# Fitting an antibody to the integrase XerD

A protein surface that mixes greasy and polar groups asks two things of a binder: cover the hydrocarbon, and give any polar group it buries a replacement for the water it loses. The site here poses that problem, with leucine, isoleucine and valine set among histidines, amides and loop backbone. It belongs to the integrase/recombinase XerD from the Microgenomates group, and the sequence may represent just one domain.

Target sequence: MVKSHPFLTEKDLEKILNAPINCHPSQRFIINTIIQLLWDSGARISEVTNLKVEDFDSNEKFLTLRNTKNKQDRIVPVTDRVSKALTELVGGRKTGYIFKGRLDKPMSRLSAYFALKRRVTASGINKNIRPHSFRHHFITDKLNKGAVLPQVQRFVGHTSLSSTSLYYHYTQADLRKVLEI

The binder is an antibody Fv with a heavy and a light chain, each numbered sequentially rather than by an antibody convention.

Starting design: VH: QVQLVQSGAEVKKPGSSVKVSCKASGGTFSAYLISWVRQAPGQGLEWMGWILINEGIPNYAQKFQGRVIITADESSNTAYMELNSLKSEDTAVYYCAKPHPKKTKKKKLVNTKAYEIWGQGTMVTVSS VL: DIVLTQTPLSLPVSLGDQASISCRSSQSVKDSYGNNYLHWYLQKPGQSPKLLIYKASNRFSGVPDRFSGSGSGTDFTLKISRVEAEDLGVYFCSQAKSVDSQTFGAGTKLELK

Predicted starting complex, target first:
Amino acid sequence: MVKSHPFLTEKDLEKILNAPINCHPSQRFIINTIIQLLWDSGARISEVTNLKVEDFDSNEKFLTLRNTKNKQDRIVPVTDRVSKALTELVGGRKTGYIFKGRLDKPMSRLSAYFALKRRVTASGINKNIRPHSFRHHFITDKLNKGAVLPQVQRFVGHTSLSSTSLYYHYTQADLRKVLEI
Amino acid sequence: QVQLVQSGAEVKKPGSSVKVSCKASGGTFSAYLISWVRQAPGQGLEWMGWILINEGIPNYAQKFQGRVIITADESSNTAYMELNSLKSEDTAVYYCAKPHPKKTKKKKLVNTKAYEIWGQGTMVTVSS
Amino acid sequence: DIVLTQTPLSLPVSLGDQASISCRSSQSVKDSYGNNYLHWYLQKPGQSPKLLIYKASNRFSGVPDRFSGSGSGTDFTLKISRVEAEDLGVYFCSQAKSVDSQTFGAGTKLELK
């Protein structure tokens, strides 16, 4: 049997965000913010869990996503809703991880992964939803809405075989347009 | 300019599988999205699915769920379509195709969602 | 799935005639921004399809101006003002409102009387 990748819907997102999980309200807010960011930006879960306070520009609503796998960092815009949530999580802090675990260490990728899986289970969705399912949704949704492929690829951090690619000079304004559709 | 070159014709027995390749060549490789479309002799076109090469996860037309496997090899700029449990009805020419962004008069790129570049087609014949 | 119904299925013509081909969709192919993701292709015998018209009315590069497309929502037309021998073949409409569920019309064969 060929295994197909599960296709996320907005209804699925609502169920996951509102899943009946008995946890501390602050943990619910942290995990909801992670999930919303995965949905709104197509970021990898490792990029999200590694975010530091200095990576978030609350005035311009940008994040610096640091990709430890290929070492190619990128600056991407964020939605108003994610920006508000990140601002609340950061508070008055000037340093440290946005998504804290124990002892001022980052929330581990594995902890965030299992928190997501618990949400999916509690939501009653009968799909094998993983963090990458959110990234696949983001890419597909933006292509469906008419975003050009190179802009979407720049947004999600695809490496072109040609480093002199035709679309090398996309502005932050261009990327924000991808986000707003 | 970019060309899509497909593997050669194949003759297969019912119940077997076929795997067709589609290699992008020329210029800058801009064929990050490859679709597969088939055409039975004397018939219309059927969309089978697409893959975004850099993500490696395909999307399939519902009709072909469970029988088609679409994959890609980013390092060789090649997409593949494998169709399993072949029947005589699967006799067709199989095409790969890709969109190409179009600049408007205002020199902005647009996504047409159309297929501007097509492979030459691969005839697959399923007979006993 | 959005079903595309082309009429006629066969269109005999003489060279120099005007030709008109209809494509009707079971659901609107217009997105919330007003884009009609309805395309027209020509396939000559033994060849791959070639894009003629994208997004209902836009001629693709190199397509002669005797080809024009019109329509919106569910009802679309391809017109050829003066048919030439090189225009003979099968014309397909297609829709890509969703990149995950694309469909084609059955085709219209443009052929000599």

Every structure and outcome here is computed, with effects judged by comparing predicted interfaces rather than by measurement. Each candidate is built on and compared with the current lead, initially the starting design.

## 1. Heavy Tyr32 and Val110

With asparagine in place of heavy Tyr32 and phenylalanine in place of heavy Val110, the candidate comes out far behind in the prediction. In the lead, Tyr32 only grazes the target's Gln153, and Val110 its Val148. After the change, the antibody cannot be placed with confidence. Such light contacts do little to explain the drop, and neither substitution can be singled out.

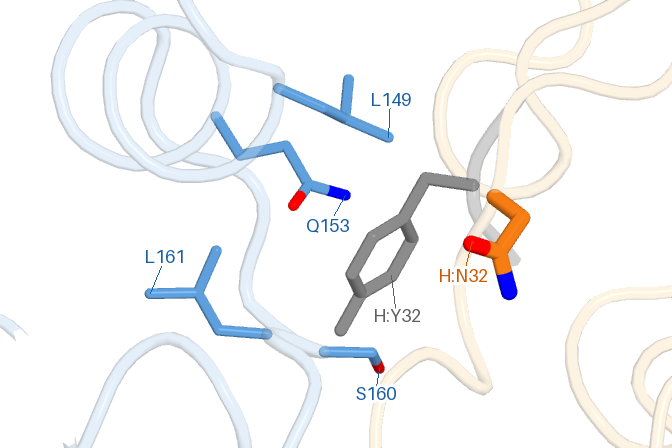
Asparagine in place of heavy Tyr32, with the old side chain in gray, the new one in orange, and target Leu149, Gln153, Ser160 and Leu161 in blue. Dashes in these pictures mark polar contacts in a single prediction; the text goes by what most predictions agree on, which may be fewer bonds.

## 2. Heavy Glu55

Aspartate in place of heavy Glu55 is predicted to be very harmful. The glutamate, in CDR-H2, forms a salt bridge with target Arg135, hydrogen-bonds to His158, and rests against Ile139 and His158. Aspartate keeps the charge but is one carbon shorter, and yields no reliable complex. Reach may be what it lacks.

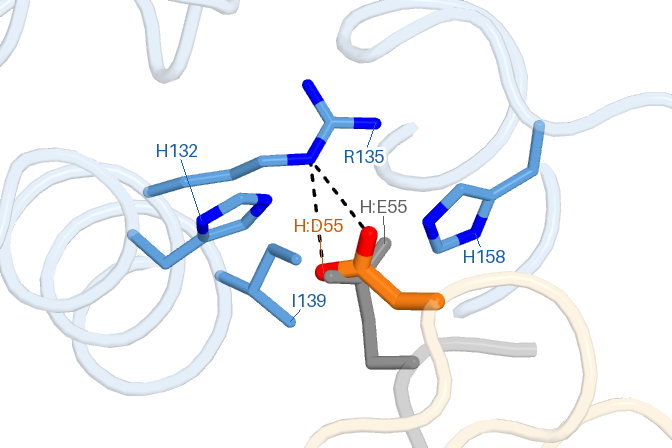
Aspartate in place of heavy Glu55, with target His132, Arg135, Ile139 and His158.

## 3. Heavy Trp50

Phenylalanine in place of heavy Trp50 comes out behind in the prediction. The tryptophan just brushes target Thr140 and Leu143, yet the smaller ring leaves the docking uncertain. Perhaps the large indole supports the neighbouring antibody loops, a role that target contacts would not reveal.

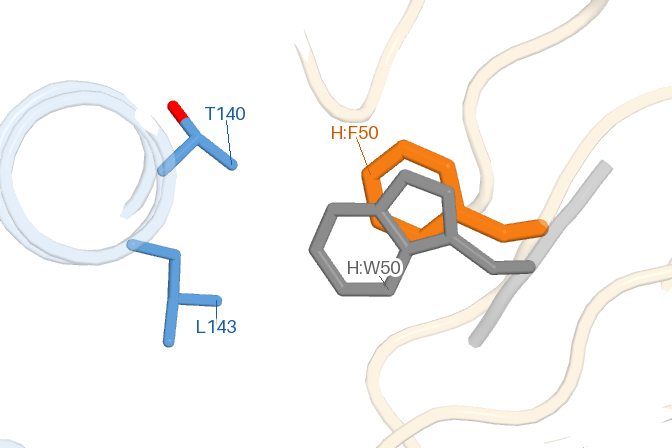
Phenylalanine in place of heavy Trp50, with target Thr140 and Leu143.

## 4. Heavy Ile57 and Leu109

Proline in place of both heavy Ile57 and heavy Leu109 is predicted to be harmful. Ile57 lies against target His5, His132 and His136, while Leu109, in CDR-H3, covers Val148 and Tyr167. No trustworthy arrangement emerges with the prolines. They offer less hydrophobic reach and restrict the backbone, which could hurt at either position.

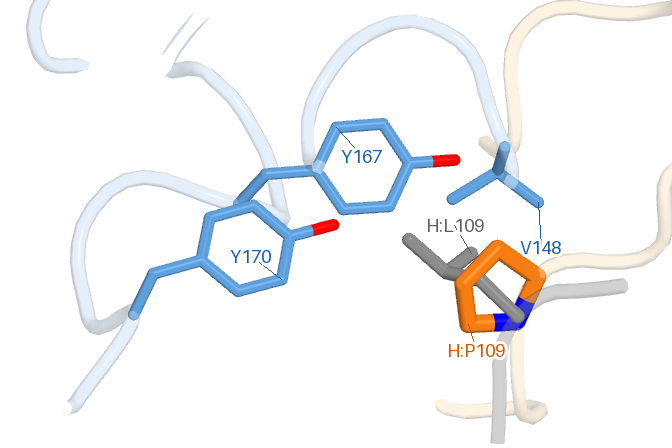
Proline in place of heavy Leu109, with target Val148, Tyr167 and Tyr170.

## 5. Heavy Leu33

The candidate with alanine in place of heavy Leu33 falls behind in the prediction. This CDR-H1 leucine sits at the edge of contact with target Leu143 and Leu149, and the alanine version has no dependable placement. Trimming it to a methyl group plausibly leaves a gap beside that greasy pair.

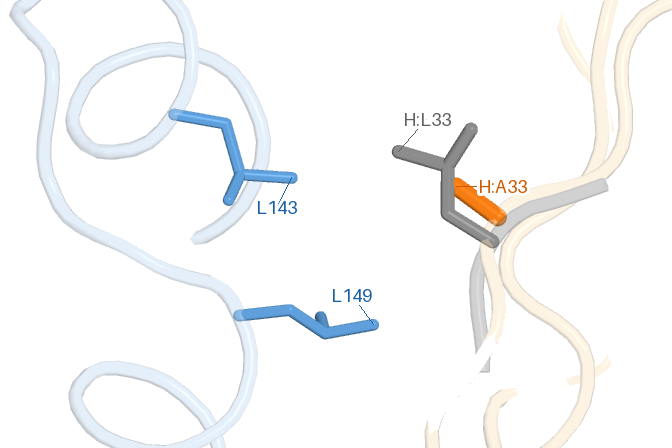
Alanine in place of heavy Leu33, with target Leu143 and Leu149.

## 6. Heavy Lys113

Glutamine in place of heavy Lys113 is predicted to do great harm. The lysine lies along target Asn144 and hydrogen-bonds to its backbone, whereas with glutamine the model cannot settle on a complex. Backbone carbonyls near the end of a helix often welcome a positive charge, so a shorter, neutral donor may be a poor stand-in.

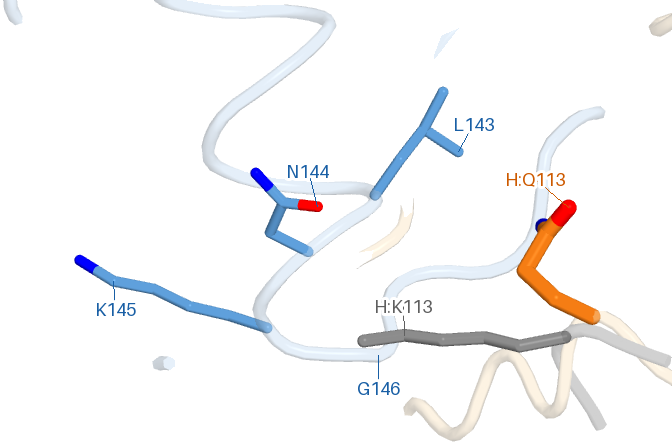
Glutamine in place of heavy Lys113, with target Leu143, Asn144, Lys145 and Gly146.

## 7. Heavy Gly56 and light Asp100

Lysine in place of heavy Gly56, together with tyrosine in place of light Asp100, comes out ahead in the prediction. Position 56 has no consistent target contact before or after. In CDR-L3, the aspartate only skims target Phe7, Thr140 and Asn144, while the tyrosine settles against His5, Pro6 and Thr140.

Elsewhere, heavy Trp50 gains packing with target Thr140 and light Val99 with Asn144, though heavy Asn59 loses its hydrogen bond to His136. The ring's broader surface is a plausible explanation, but the lysine's share is unknown. Both substitutions enter the current lead.

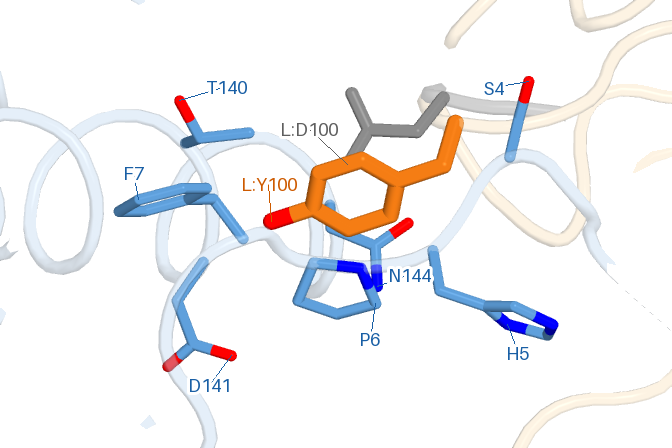
Tyrosine in place of light Asp100, with target residues including His5, Pro6, Phe7, Thr140 and Asn144.

## 8. Heavy Asn111

Histidine in place of heavy Asn111 lands far behind in the prediction. In the current lead, this CDR-H3 asparagine nestles against target Gly146, Ala147 and Val148, hydrogen-bonding to the backbone of Leu143 and Ala147. Histidine gives no credible docking. It can form hydrogen bonds too, but its ring probably cannot match the amide's size and geometry.

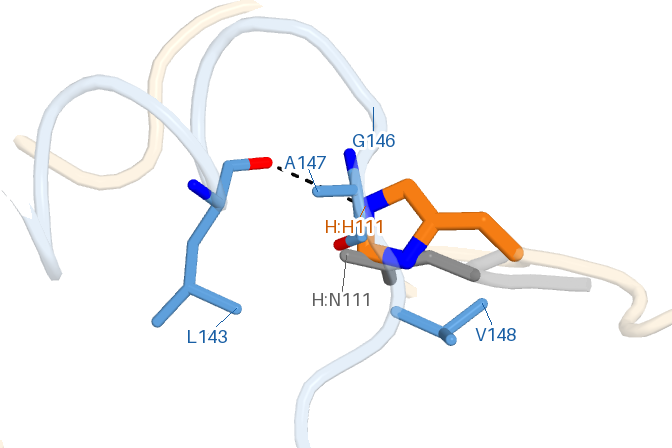
Histidine in place of heavy Asn111, with target Leu143, Gly146, Ala147 and Val148.

## 9. Heavy Asn111

Leucine in place of heavy Asn111 is predicted to be very harmful as well. It has roughly asparagine's shape, but its side chain cannot hydrogen-bond to the target backbone, and the complex again becomes uncertain. Taken with histidine, this suggests the spot needs both compactness and well-placed polar atoms.

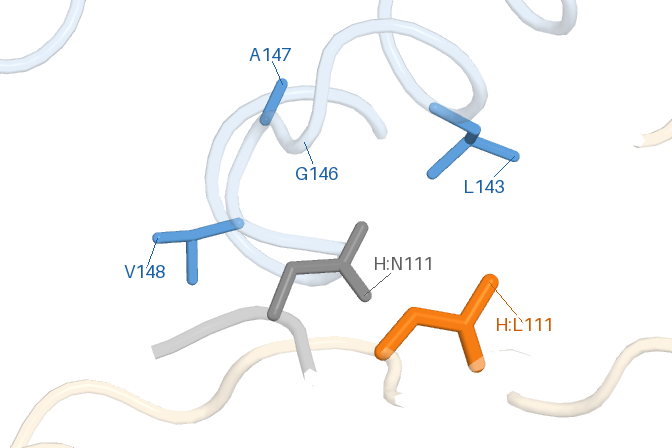
Leucine in place of heavy Asn111, with target Leu143, Gly146, Ala147 and Val148.

## 10. Heavy Glu55

Asparagine in place of heavy Glu55 puts the candidate far behind in the prediction. Here the glutamate hydrogen-bonds to target His132 and His158, pairs with Arg135, and touches Ile139. The asparagine version cannot be positioned reliably. Since aspartate fares badly even with the charge intact, their shared shortness is the simplest explanation.

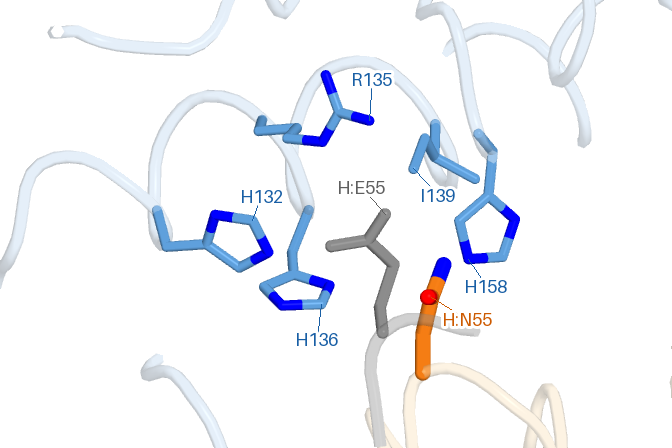
Asparagine in place of heavy Glu55, with target His132, Arg135, His136, Ile139 and His158.

## 11. Heavy Lys108

Arginine in place of heavy Lys108 is predicted to be harmful. The lysine sits close to target Lys177, an apparently repulsive pairing, and the arginine makes no lasting target contact. Heavy Asn59 regains its hydrogen bond to target His136, but heavy Leu109 loses its packing against Tyr170. That loss may contribute, though the contacts give no clear explanation.

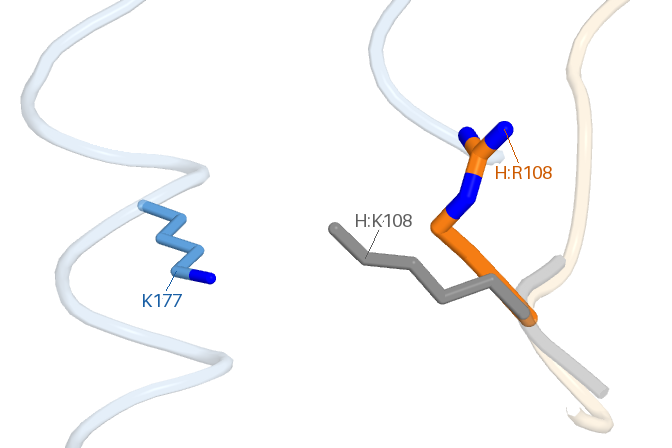
Arginine in place of heavy Lys108, with target Lys177.

## 12. Heavy Leu52 and Asn111

With phenylalanine in place of heavy Leu52 and lysine in place of heavy Asn111, the candidate trails far behind in the prediction. The lead's Leu52 leans on target Ile139, and its Asn111 bonds to the backbone of Leu143 and Ala147. The new pair produces no convincing complex. A long lysine could be enough to spoil the fit at 111, so phenylalanine's own effect remains open.

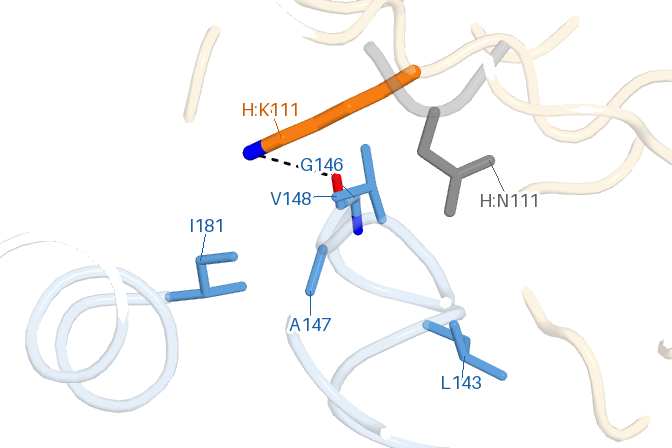
Lysine in place of heavy Asn111, with target Leu143, Gly146, Ala147, Val148 and Ile181.

## 13. Light Val99

Isoleucine in place of light Val99 is predicted to be helpful. Both residues press against target Asn144 and hydrogen-bond to it through their own backbone. Meanwhile, packing is lost between heavy Leu109 and target Tyr170, and between light Tyr100 and target Thr140. The extra carbon may fill space better, but the contacts do not account for the gain. Isoleucine joins the current lead.

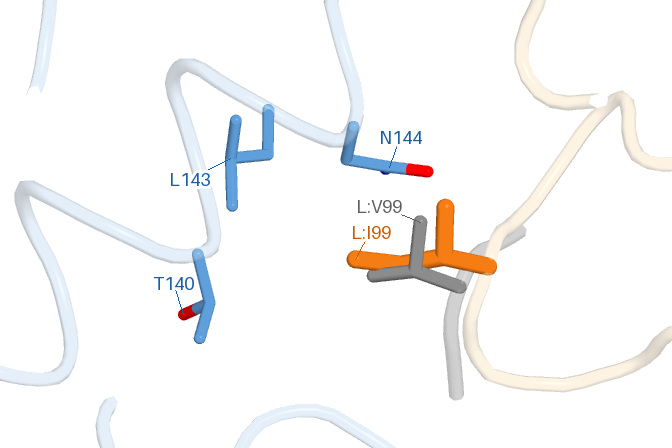
Isoleucine in place of light Val99, with target Thr140, Leu143 and Asn144.

## 14. Heavy Pro58

Isoleucine in place of heavy Pro58 comes out far ahead in the prediction. The proline has no regular target contact, and the isoleucine merely grazes target Val2, so the larger changes lie elsewhere. Heavy Ser30 and Ala31 gain backbone hydrogen bonds to target His158 and Gln153, respectively, and Ala31 also meets Leu161.

In exchange, heavy Trp50 loses its packing with target Thr140, and heavy Glu55 gives up both the Arg135 salt bridge and its contact with Ile139. Removing proline's constraint may let CDR-H2 relax and bring CDR-H1 closer to the target. The substitution is kept.

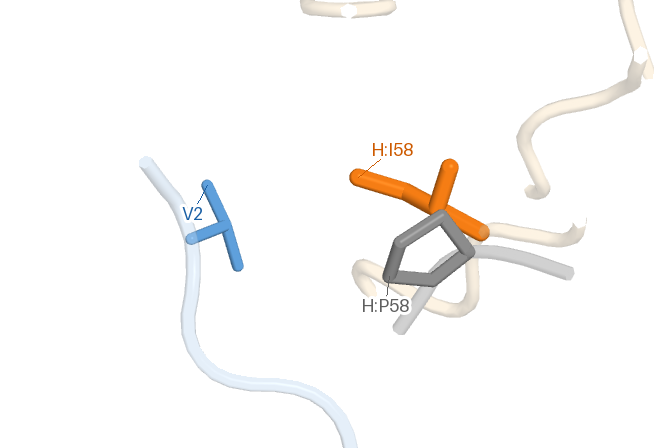
Isoleucine in place of heavy Pro58, with target Val2.

## The resulting design

Candidate 14 is the best overall, far ahead of the start in the prediction and with a confidently modelled interface. It carries heavy Lys56 and Ile58 along with light Ile99 and Tyr100.

Final design: VH: QVQLVQSGAEVKKPGSSVKVSCKASGGTFSAYLISWVRQAPGQGLEWMGWILINEKIINYAQKFQGRVIITADESSNTAYMELNSLKSEDTAVYYCAKPHPKKTKKKKLVNTKAYEIWGQGTMVTVSS VL: DIVLTQTPLSLPVSLGDQASISCRSSQSVKDSYGNNYLHWYLQKPGQSPKLLIYKASNRFSGVPDRFSGSGSGTDFTLKISRVEAEDLGVYFCSQAKSIYSQTFGAGTKLELK

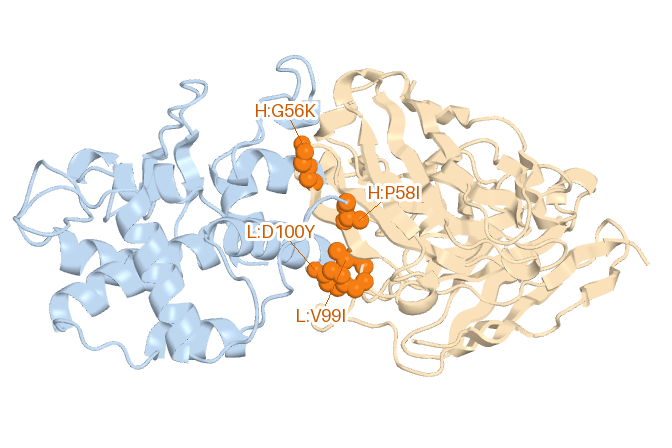
The whole final complex, with the target in pale blue, the binder in pale orange, and side chains that differ from the start as orange spheres.

## What this target wants

The predictions favor precise polar partners along the target's backbone from Leu143 to Ala147: a compact amide at heavy 111 and a long, positive side chain at heavy 113. Beside them, they favor isoleucine at light 99, against target Leu143 and Asn144. Tyrosine at light 100 ends up hydrogen-bonded to Thr140, although it was tested only alongside heavy Lys56.

Hydrophobic side chains supply much of the remaining modelled interface. Heavy Leu52 covers target Leu143 and Leu149, heavy Ile57 meets His136, Ile139 and Thr140, and heavy Pro101 and Leu109 share Val148. Heavy Ser30, Ala31 and Asn54 add hydrogen bonds around target Gln153 and His158. Glutamate is preferred to the shorter residues tried at heavy 55, though its final partner is Gln153, so the original salt bridge appears dispensable.

The predictions argue against replacing heavy Asn111, shortening heavy Glu55 or Lys113, shrinking heavy Leu33 or Trp50, using arginine at heavy 108, and putting prolines at heavy 57 and 109 together. At heavy 58 they strongly favor isoleucine over proline, apparently because of how the surrounding loops then meet the target.